The surface this antibody covers is a patch of short helices and loops where aromatic side chains lie among charged ones. It belongs to a DUF6922 domain-containing protein from Candidatus Nomurabacteria, and the binder is an Fv, a pair of heavy and light variable domains.

The target sequence: MNINKNIPFSIKRLFWDVNKEKLNTNLHKKNIIERILNYGVLADWKWLSSVYNKKEILETINSKDKFNRKNIRQGASHLASILFK

The starting Fv: VH: DVQLQESGPSLVKPSQTLSLTCSVTGDSITSGYWSWIRKFPGNRLEYMGYVSSSGSTNYNPSLKSRISITRDTSKNQYYLDLNSVTTEDTATYYCANLMEYYWGQGTLVTVSA VL: DIVLTQSPATLSVTPGNSVSLSCRASQSVQIFLHWYQQKSHESPRLLIKAATTRDSGIPSRFSGSGSGTDFTLSINSVETEDFGMYFCQQEFTENFTFGGGTKLEIK

The predicted pose of the binder on its target:
Amino acid sequence: MNINKNIPFSIKRLFWDVNKEKLNTNLHKKNIIERILNYGVLADWKWLSSVYNKKEILETINSKDKFNRKNIRQGASHLASILFK
Amino acid sequence: DVQLQESGPSLVKPSQTLSLTCSVTGDSITSGYWSWIRKFPGNRLEYMGYVSSSGSTNYNPSLKSRISITRDTSKNQYYLDLNSVTTEDTATYYCANLMEYYWGQGTLVTVSA
Amino acid sequence: DIVLTQSPATLSVTPGNSVSLSCRASQSVQIFLHWYQQKSHESPRLLIKAATTRDSGIPSRFSGSGSGTDFTLSINSVETEDFGMYFCQQEFTENFTFGGGTKLEIK
Repeated sequence: MNINKNIPFSIKRLFWDVNKEKLNTNLHKKNIIERILNYGVLADWKWLSSVYNKKEILETINSKDKFNRKNIRQGASHLASILFK
Repeated sequence: DVQLQESGPSLVKPSQTLSLTCSVTGDSITSGYWSWIRKFPGNRLEYMGYVSSSGSTNYNPSLKSRISITRDTSKNQYYLDLNSVTTEDTATYYCANLMEYYWGQGTLVTVSA
Repeated sequence: DIVLTQSPATLSVTPGNSVSLSCRASQSVQIFLHWYQQKSHESPRLLIKAATTRDSGIPSRFSGSGSGTDFTLSINSVETEDFGMYFCQQEFTENFTFGGGTKLEIK
């Protein structure tokens, strides 16, 4: 497992619904990837690729929640599949 | 429960340094973004700056030459120093964590000869 | 700097009526726009976070809408405790900014 990384302001703002100081890049990998792909700007996607490898990002894109639904917008999923292929 | 409490002088003379303390309970200032905001007469709010968990700072550009925000993690306190004040700096000063939405009660500071 | 322009500056309303408060940003802040209420001699109270998400304990008569540059706070059936100042605040950049406020007062 990678060392837990400091999470910058631009990423923390995406988590308005939780205590942002409890976010951990190892423990909350799926949530962090999903939130960035759905709400982040392209600079946030650059940070994402500096923290997670392409396999981890693509695995999240292809995953589904407990209701068998994807949690990532179709447009963001398509772009990420191109960029992290 | 997180609580923030401002303390410091209520009256400061022009050209002096305004110094305030924020005492934080219920959370550690070693994590998060710890800000100062002020409300002028006439109800305009102005973000002044923050100190982060790493000790890095971010300042409103309009204040950057005069402001310093520091912390003492052993006391769980952070501080505002505003240099060279004028009567235009008369305001109610709040400490706050804007990203977790905690606010202090505010303290009025009057700058008067 | 991102300027937030709130209108109207003052809004007079009879309790029971509904109102809408406007906040316009000088550039897109996406959804990173919060609404606060501030009554006399109190600290600001968070109402709405991220444009539309009501904070815990906020009555359902408060709702937020918008994204990008145009945002609205709506108050259905205004109650007497709702009078006071309302501010929008952007969290899109680290240089946070507040709107000039709307004063909600009894008609």

Antibody residues carry H: or L: for the heavy or light chain and are numbered sequentially along each, while target residues have no prefix. All structures and binding effects here are computed rather than measured, so they may be mistaken.

At the start, the target's F9 is surrounded by H:Y33, H:M99, L:E91, L:E94 and L:F96, and its W16 meets L:I31, L:F32, L:K49 and L:A50. The light chain also covers R13, while the heavy chain reaches N19, K20 and E21. Each design mutates the best sequence so far, called the template, and is compared with it.

With H:S31R+L:F32I, predicted engagement with the target intensifies. In CDR-H1, the arginine rests against E21 as the serine did, now bringing a positive charge near that acid. In CDR-L1, isoleucine keeps the phenylalanine's contacts with R13 and W16 but gives up L14. Nearby, L:F92 gains a contact with V41, and L:E91 eases away from F9. This design alone cannot divide the credit, and both mutations enter the template.

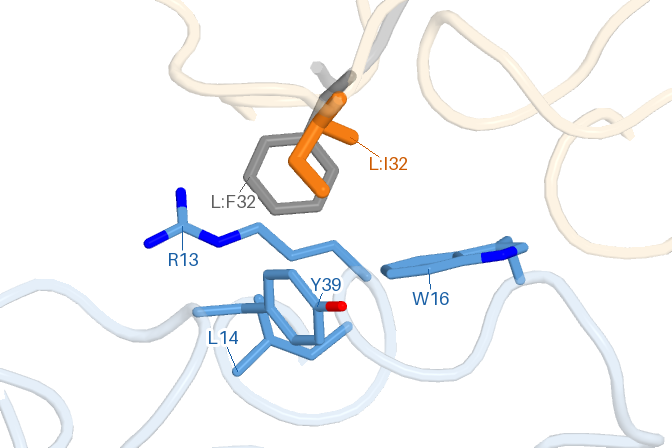
L:F32I, with the old side chain in gray, the new one in orange, and target residues R13, L14, W16 and Y39 in blue. These views use one predicted model apiece and draw its polar contacts as dashes; the text follows the consensus of the predictions, so the two can differ.

L:A50I is predicted to make the antibody a far looser binder than the template. This CDR-L2 alanine lies against W16, and with isoleucine there the antibody cannot be placed reliably on the target. A plausible reading is that the tryptophan leaves room for a methyl group but not for a branched chain. The alanine stays.

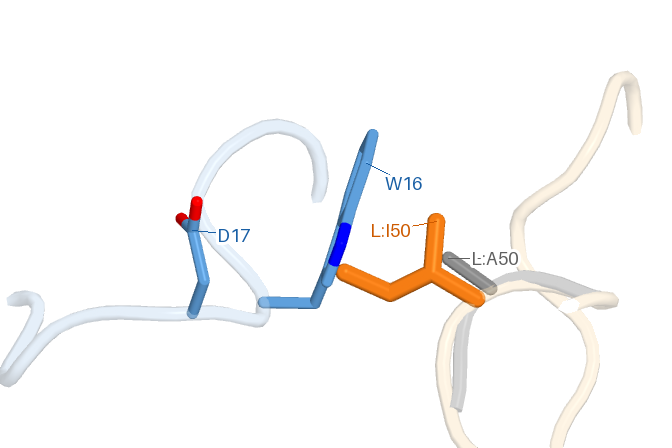
L:A50I laid onto the earlier design's pose, beside target residues W16 and D17.

When H:R31S+L:E91A is introduced into the template, modelled binding declines sharply. The pair removes the arginine next to E21 and shortens a CDR-L3 glutamate that only grazes F9 and R13. No dependable complex emerges, so the contacts cannot say which change is responsible, and the pair is dropped.

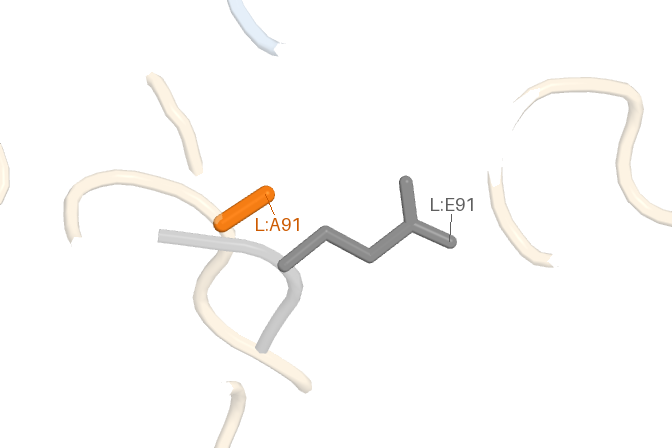
L:E91A, with no target residue close enough to be drawn.

Computationally, the antibody carrying L:I32F compares unfavorably with the template. The restored ring touches L14 again, along with R13 and W16, but the contact between L:F92 and V41 disappears. Since H:R31 is still present, this reversal shows that isoleucine has a benefit of its own, perhaps by letting the neighboring CDR-L3 settle against V41. Reaching more target residues from one position need not improve the whole interface.

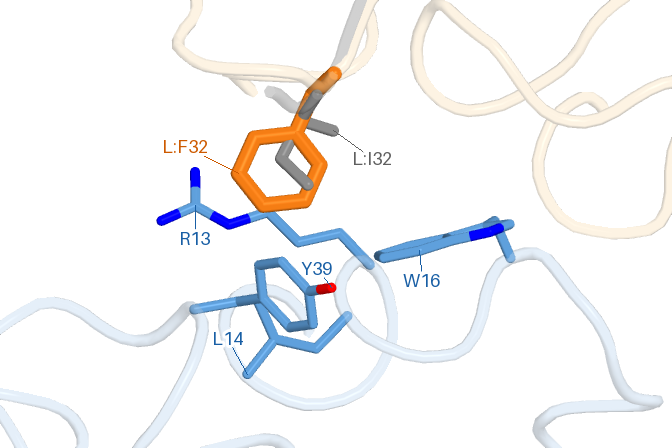
L:I32F among target residues R13, L14, W16 and Y39.

The L:I32V variant is expected to associate with the target less readily than the template does. Valine branches like isoleucine but is one carbon smaller, and it loses W16 while only brushing R13. With both a larger and a smaller hydrophobic residue falling short, the site seems to call for a particular size and shape. L:I32 remains.

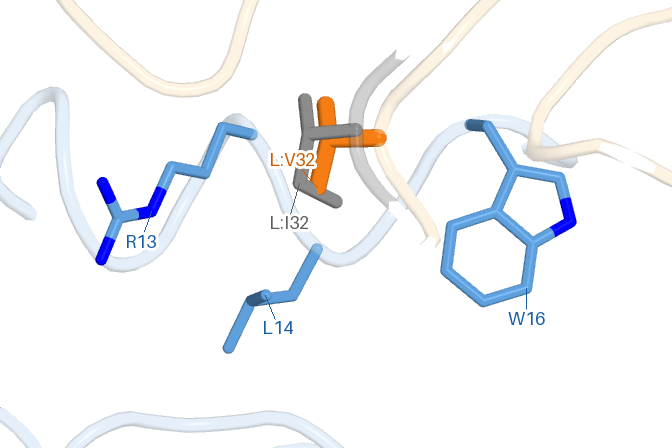
L:I32V with target residues R13, L14 and W16.

After H:Y33P, predicted affinity is much lower. The CDR-H1 tyrosine is one of the side chains enclosing F9, and the proline variant has no trustworthy bound structure. Proline removes the aromatic ring and also restricts the backbone, so the cost could come from lost packing, a distorted loop or both.

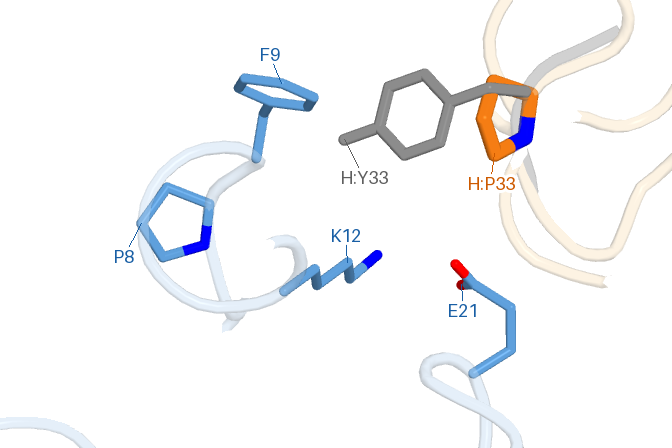
H:Y33P superimposed on the earlier design's pose, near target residues P8, F9, K12 and E21.

With H:G32I+L:I32L, computed engagement fades badly. In the template, the CDR-H1 glycine sits at the edge of contact with E21, and L:I32 lies against R13 and W16. Where their replacements would sit is uncertain. Glycine permits tight spaces and backbone angles that isoleucine does not, while leucine moves the branch point of a side chain that already fits. Either could be at fault, and neither is kept.

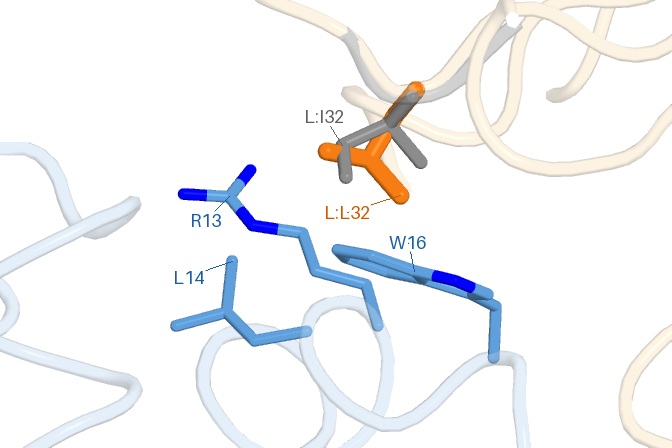
L:I32L laid onto the earlier design's pose, with target residues R13, L14 and W16.

L:I31M+L:I32Y is expected to give a much looser binder. These adjacent CDR-L1 isoleucines both touch W16, with L:I31 also reaching Y39 and L:I32 reaching R13. The variant finds no convincing position on the target. A flexible methionine and a bulky tyrosine may spoil a compact hydrophobic surface, although their effects cannot be separated. The template keeps both isoleucines.

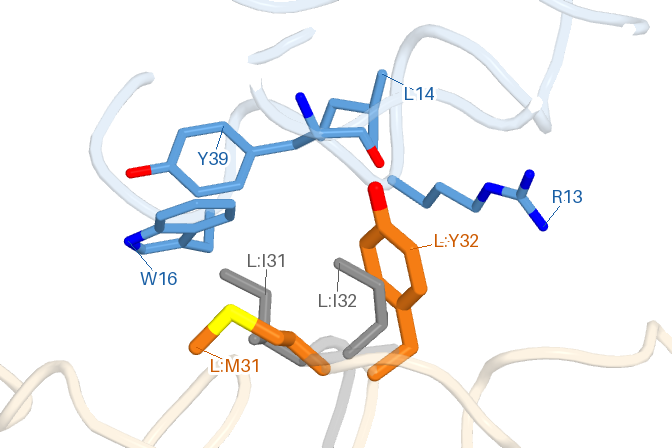
L:I31M+L:I32Y overlaid on the earlier design's pose, with target residues R13, L14, W16 and Y39.

When H:Y33F goes into the template, predicted binding declines. Phenylalanine lies against F9 just as tyrosine does, so the contacts do not explain the loss. The only chemical difference is the hydroxyl, which may suit the partly polar surroundings or help hold the loop in shape. Tyrosine stays.

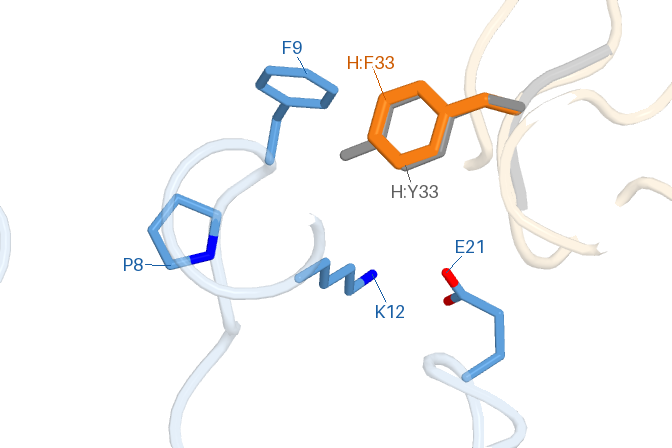
H:Y33F beside target residues P8, F9, K12 and E21.

In the computed comparison, the antibody carrying L:T93K fares far worse than the template. This CDR-L3 threonine makes only glancing contact with F9, yet replacing it leaves no well-defined complex. Threonine may support the loop's shape, or a new positive charge may be unwelcome on a surface that includes K12 and R13. The mutation is set aside.

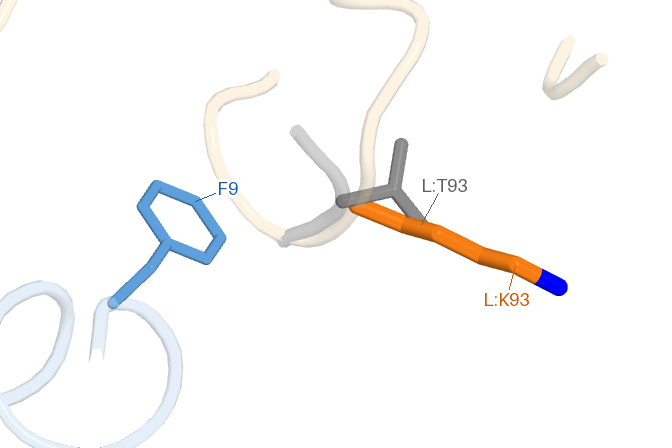
L:T93K placed on the earlier design's pose, next to target residue F9.

The L:E91L variant is predicted to associate far less readily than the template. The glutamate only skims F9 and R13, and the leucine variant yields no reliable arrangement to inspect. Making this position hydrophobic is evidently not sufficient, and leucine's forked side chain may be too wide for the space. The template is unchanged.

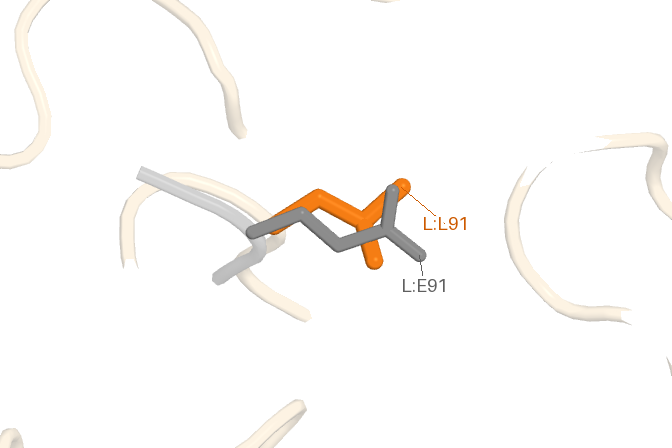
L:E91L, with no target residue near enough to appear.

After L:F92W, predicted affinity is higher. This CDR-L3 position keeps the same partners, with a backbone hydrogen bond to R13 and packing against R13 and V41. The larger indole ring probably covers them more fully, and its electron-rich face is generally a good match for arginine. L:W92 joins the template.

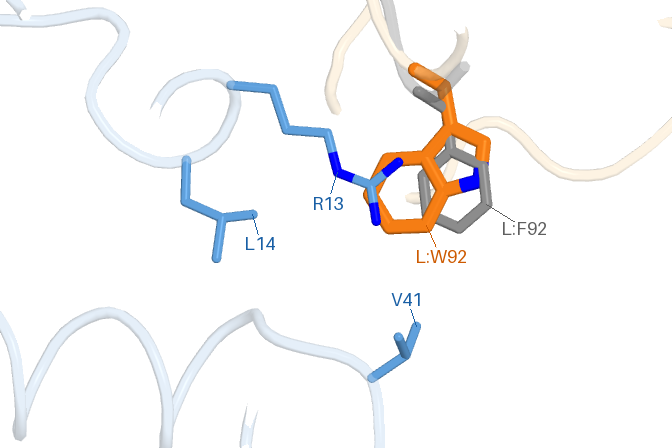
L:F92W with target residues R13, L14 and V41.

With L:E91A alone, modelled engagement grows stronger. Alanine, like glutamate, scarcely reaches F9 and R13, so no new contact accounts for the gain. It may remove a charge that is costly to bury without bringing the bulk of leucine. The result also points toward H:R31S as the cause of the earlier paired loss, although that design lacked L:W92 and the comparison is imperfect. L:A91 is carried forward.

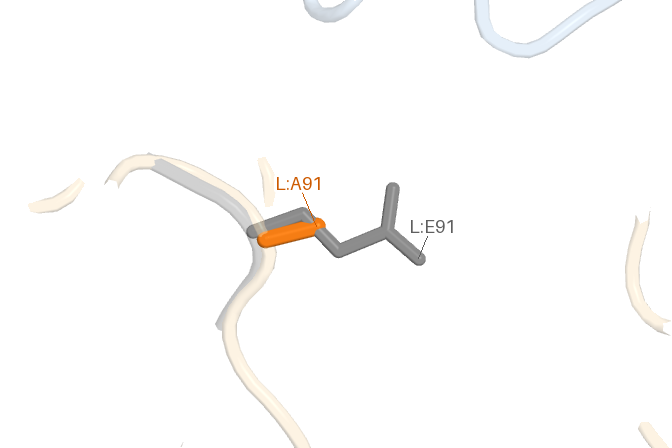
L:E91A in close-up, with no target residue within drawing range.

L:K49R is predicted to loosen binding greatly. The lysine belongs to the framework, yet it lies directly against W16, and with arginine there is no credible placement of the antibody. The charge is the same, which suggests that shape matters: the broad, flat tip of arginine may not fit where a slender lysine does. The lysine is retained.

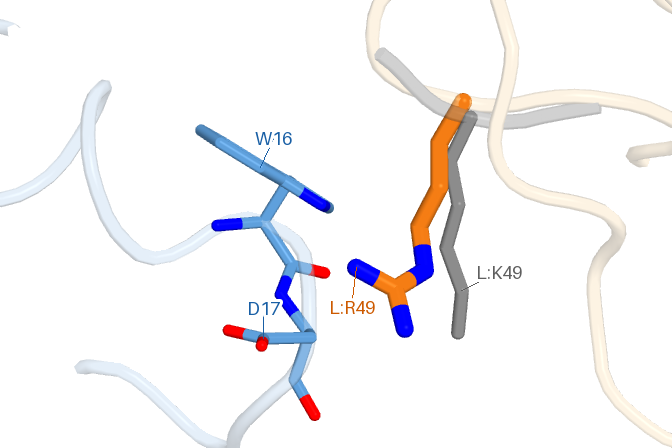
L:K49R laid onto the earlier design's pose, beside target residues W16 and D17.

When H:Y33Q+H:Y101L is introduced, computed binding declines steeply. Glutamine hardly reaches F9, where H:Y33 sat snugly. In CDR-H3, H:Y101 forms a hydrogen bond to the backbone of W16 in the template, whereas leucine has no polar group on its side chain and makes no consistent target contact. The antibody also shifts on the target, plausibly because it loses its hold at two separate places. Both tyrosines stay.

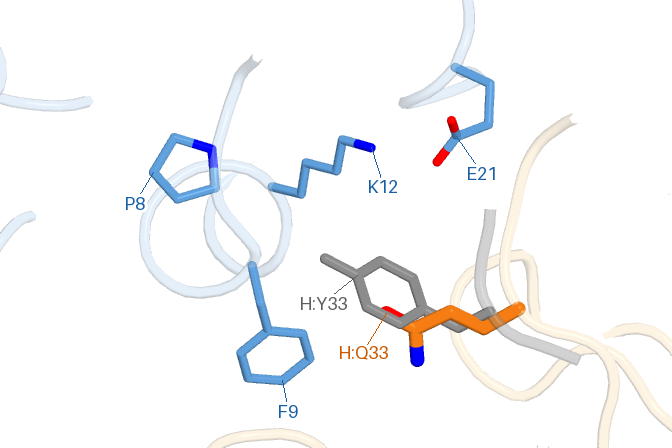
H:Y33Q with target residues P8, F9, K12 and E21.

Computationally, H:Y33P+H:Y102E compares very unfavorably with the template. The pair takes the ring away from F9 and puts an acid in place of a CDR-H3 tyrosine that only brushes N19, and the bound arrangement is left unresolved. H:Y33P was very damaging alone in an earlier template and could explain this result, so little can be concluded about H:Y102E. Neither is adopted.

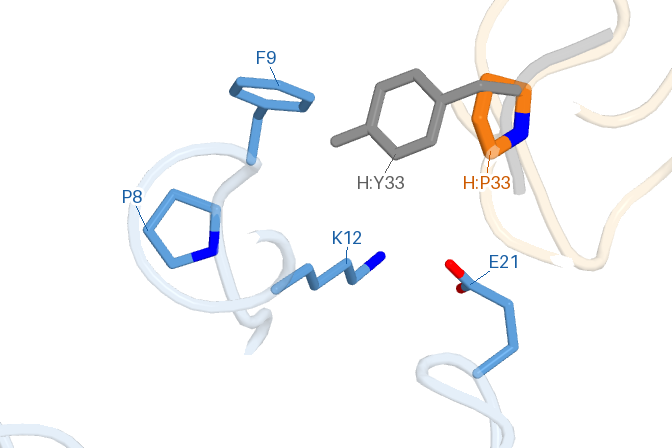
H:Y33P overlaid on the earlier design's pose, with target residues P8, F9, K12 and E21.

The L:I32F variant, now made alongside L:A91 and L:W92, is expected to associate far less readily than the template. Isoleucine sits against R13 and W16, and this time phenylalanine gives no dependable complex. The penalty is larger than before, possibly because the ring competes with the bigger L:W92 for room around R13. What a mutation costs can depend on the sequence around it.

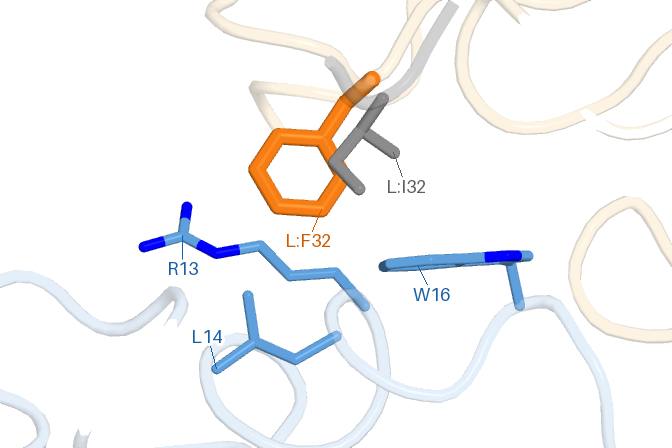
L:I32F superimposed on the earlier design's pose, with target residues R13, L14 and W16.

The best design overall is H:S31R+L:F32I+L:E91A+L:F92W. It is predicted to bind far better than the starting antibody, with moderate confidence in the modelled interface.

Its sequence: VH: DVQLQESGPSLVKPSQTLSLTCSVTGDSITRGYWSWIRKFPGNRLEYMGYVSSSGSTNYNPSLKSRISITRDTSKNQYYLDLNSVTTEDTATYYCANLMEYYWGQGTLVTVSA VL: DIVLTQSPATLSVTPGNSVSLSCRASQSVQIILHWYQQKSHESPRLLIKAATTRDSGIPSRFSGSGSGTDFTLSINSVETEDFGMYFCQQAWTENFTFGGGTKLEIK

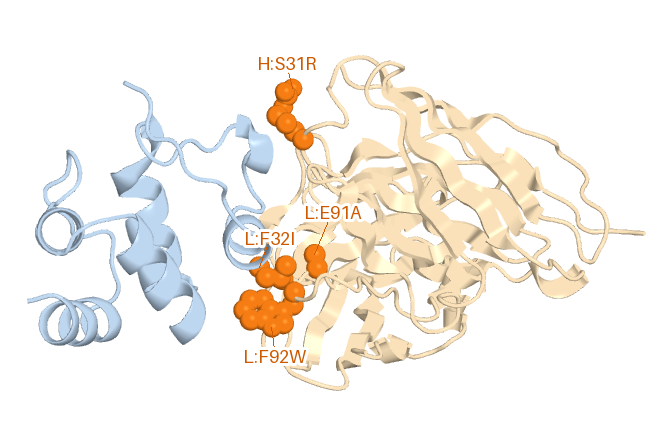
The whole final complex, with the target in pale blue, the binder in pale orange and the side chains that differ from the start as orange spheres.

The predictions favor a binder that fits closely around the target's F9, R13 and W16. At F9, they prefer tyrosine at H:33, even over phenylalanine, in the company of H:M99, L:E94 and L:F96. At R13, they favor a large aromatic at L:92, where tryptophan also reaches V41, and a medium-sized, branched isoleucine at L:32 that bridges to W16. Beside these, L:91 does best as a small, neutral alanine. Around W16, the preferred design keeps a small L:A50, a slender L:K49, a hydrophobic L:I31 and the hydrogen bond from H:Y101.

Along the polar edge, that design places H:R31 against E21, though the arginine's benefit is never tested alone. The backbones of H:G32 and H:M99 form hydrogen bonds to E21 and K20 respectively, and H:E100 makes a salt bridge with K20.

The predictions argue against extra bulk at L:49 or L:50, an aromatic ring or a shorter valine at L:32, leucine at L:91, lysine at L:93 and proline at H:33. On this surface, even conservative swaps such as lysine to arginine or isoleucine to valine can cost predicted affinity, so a side chain's exact shape deserves as much attention as its chemical class.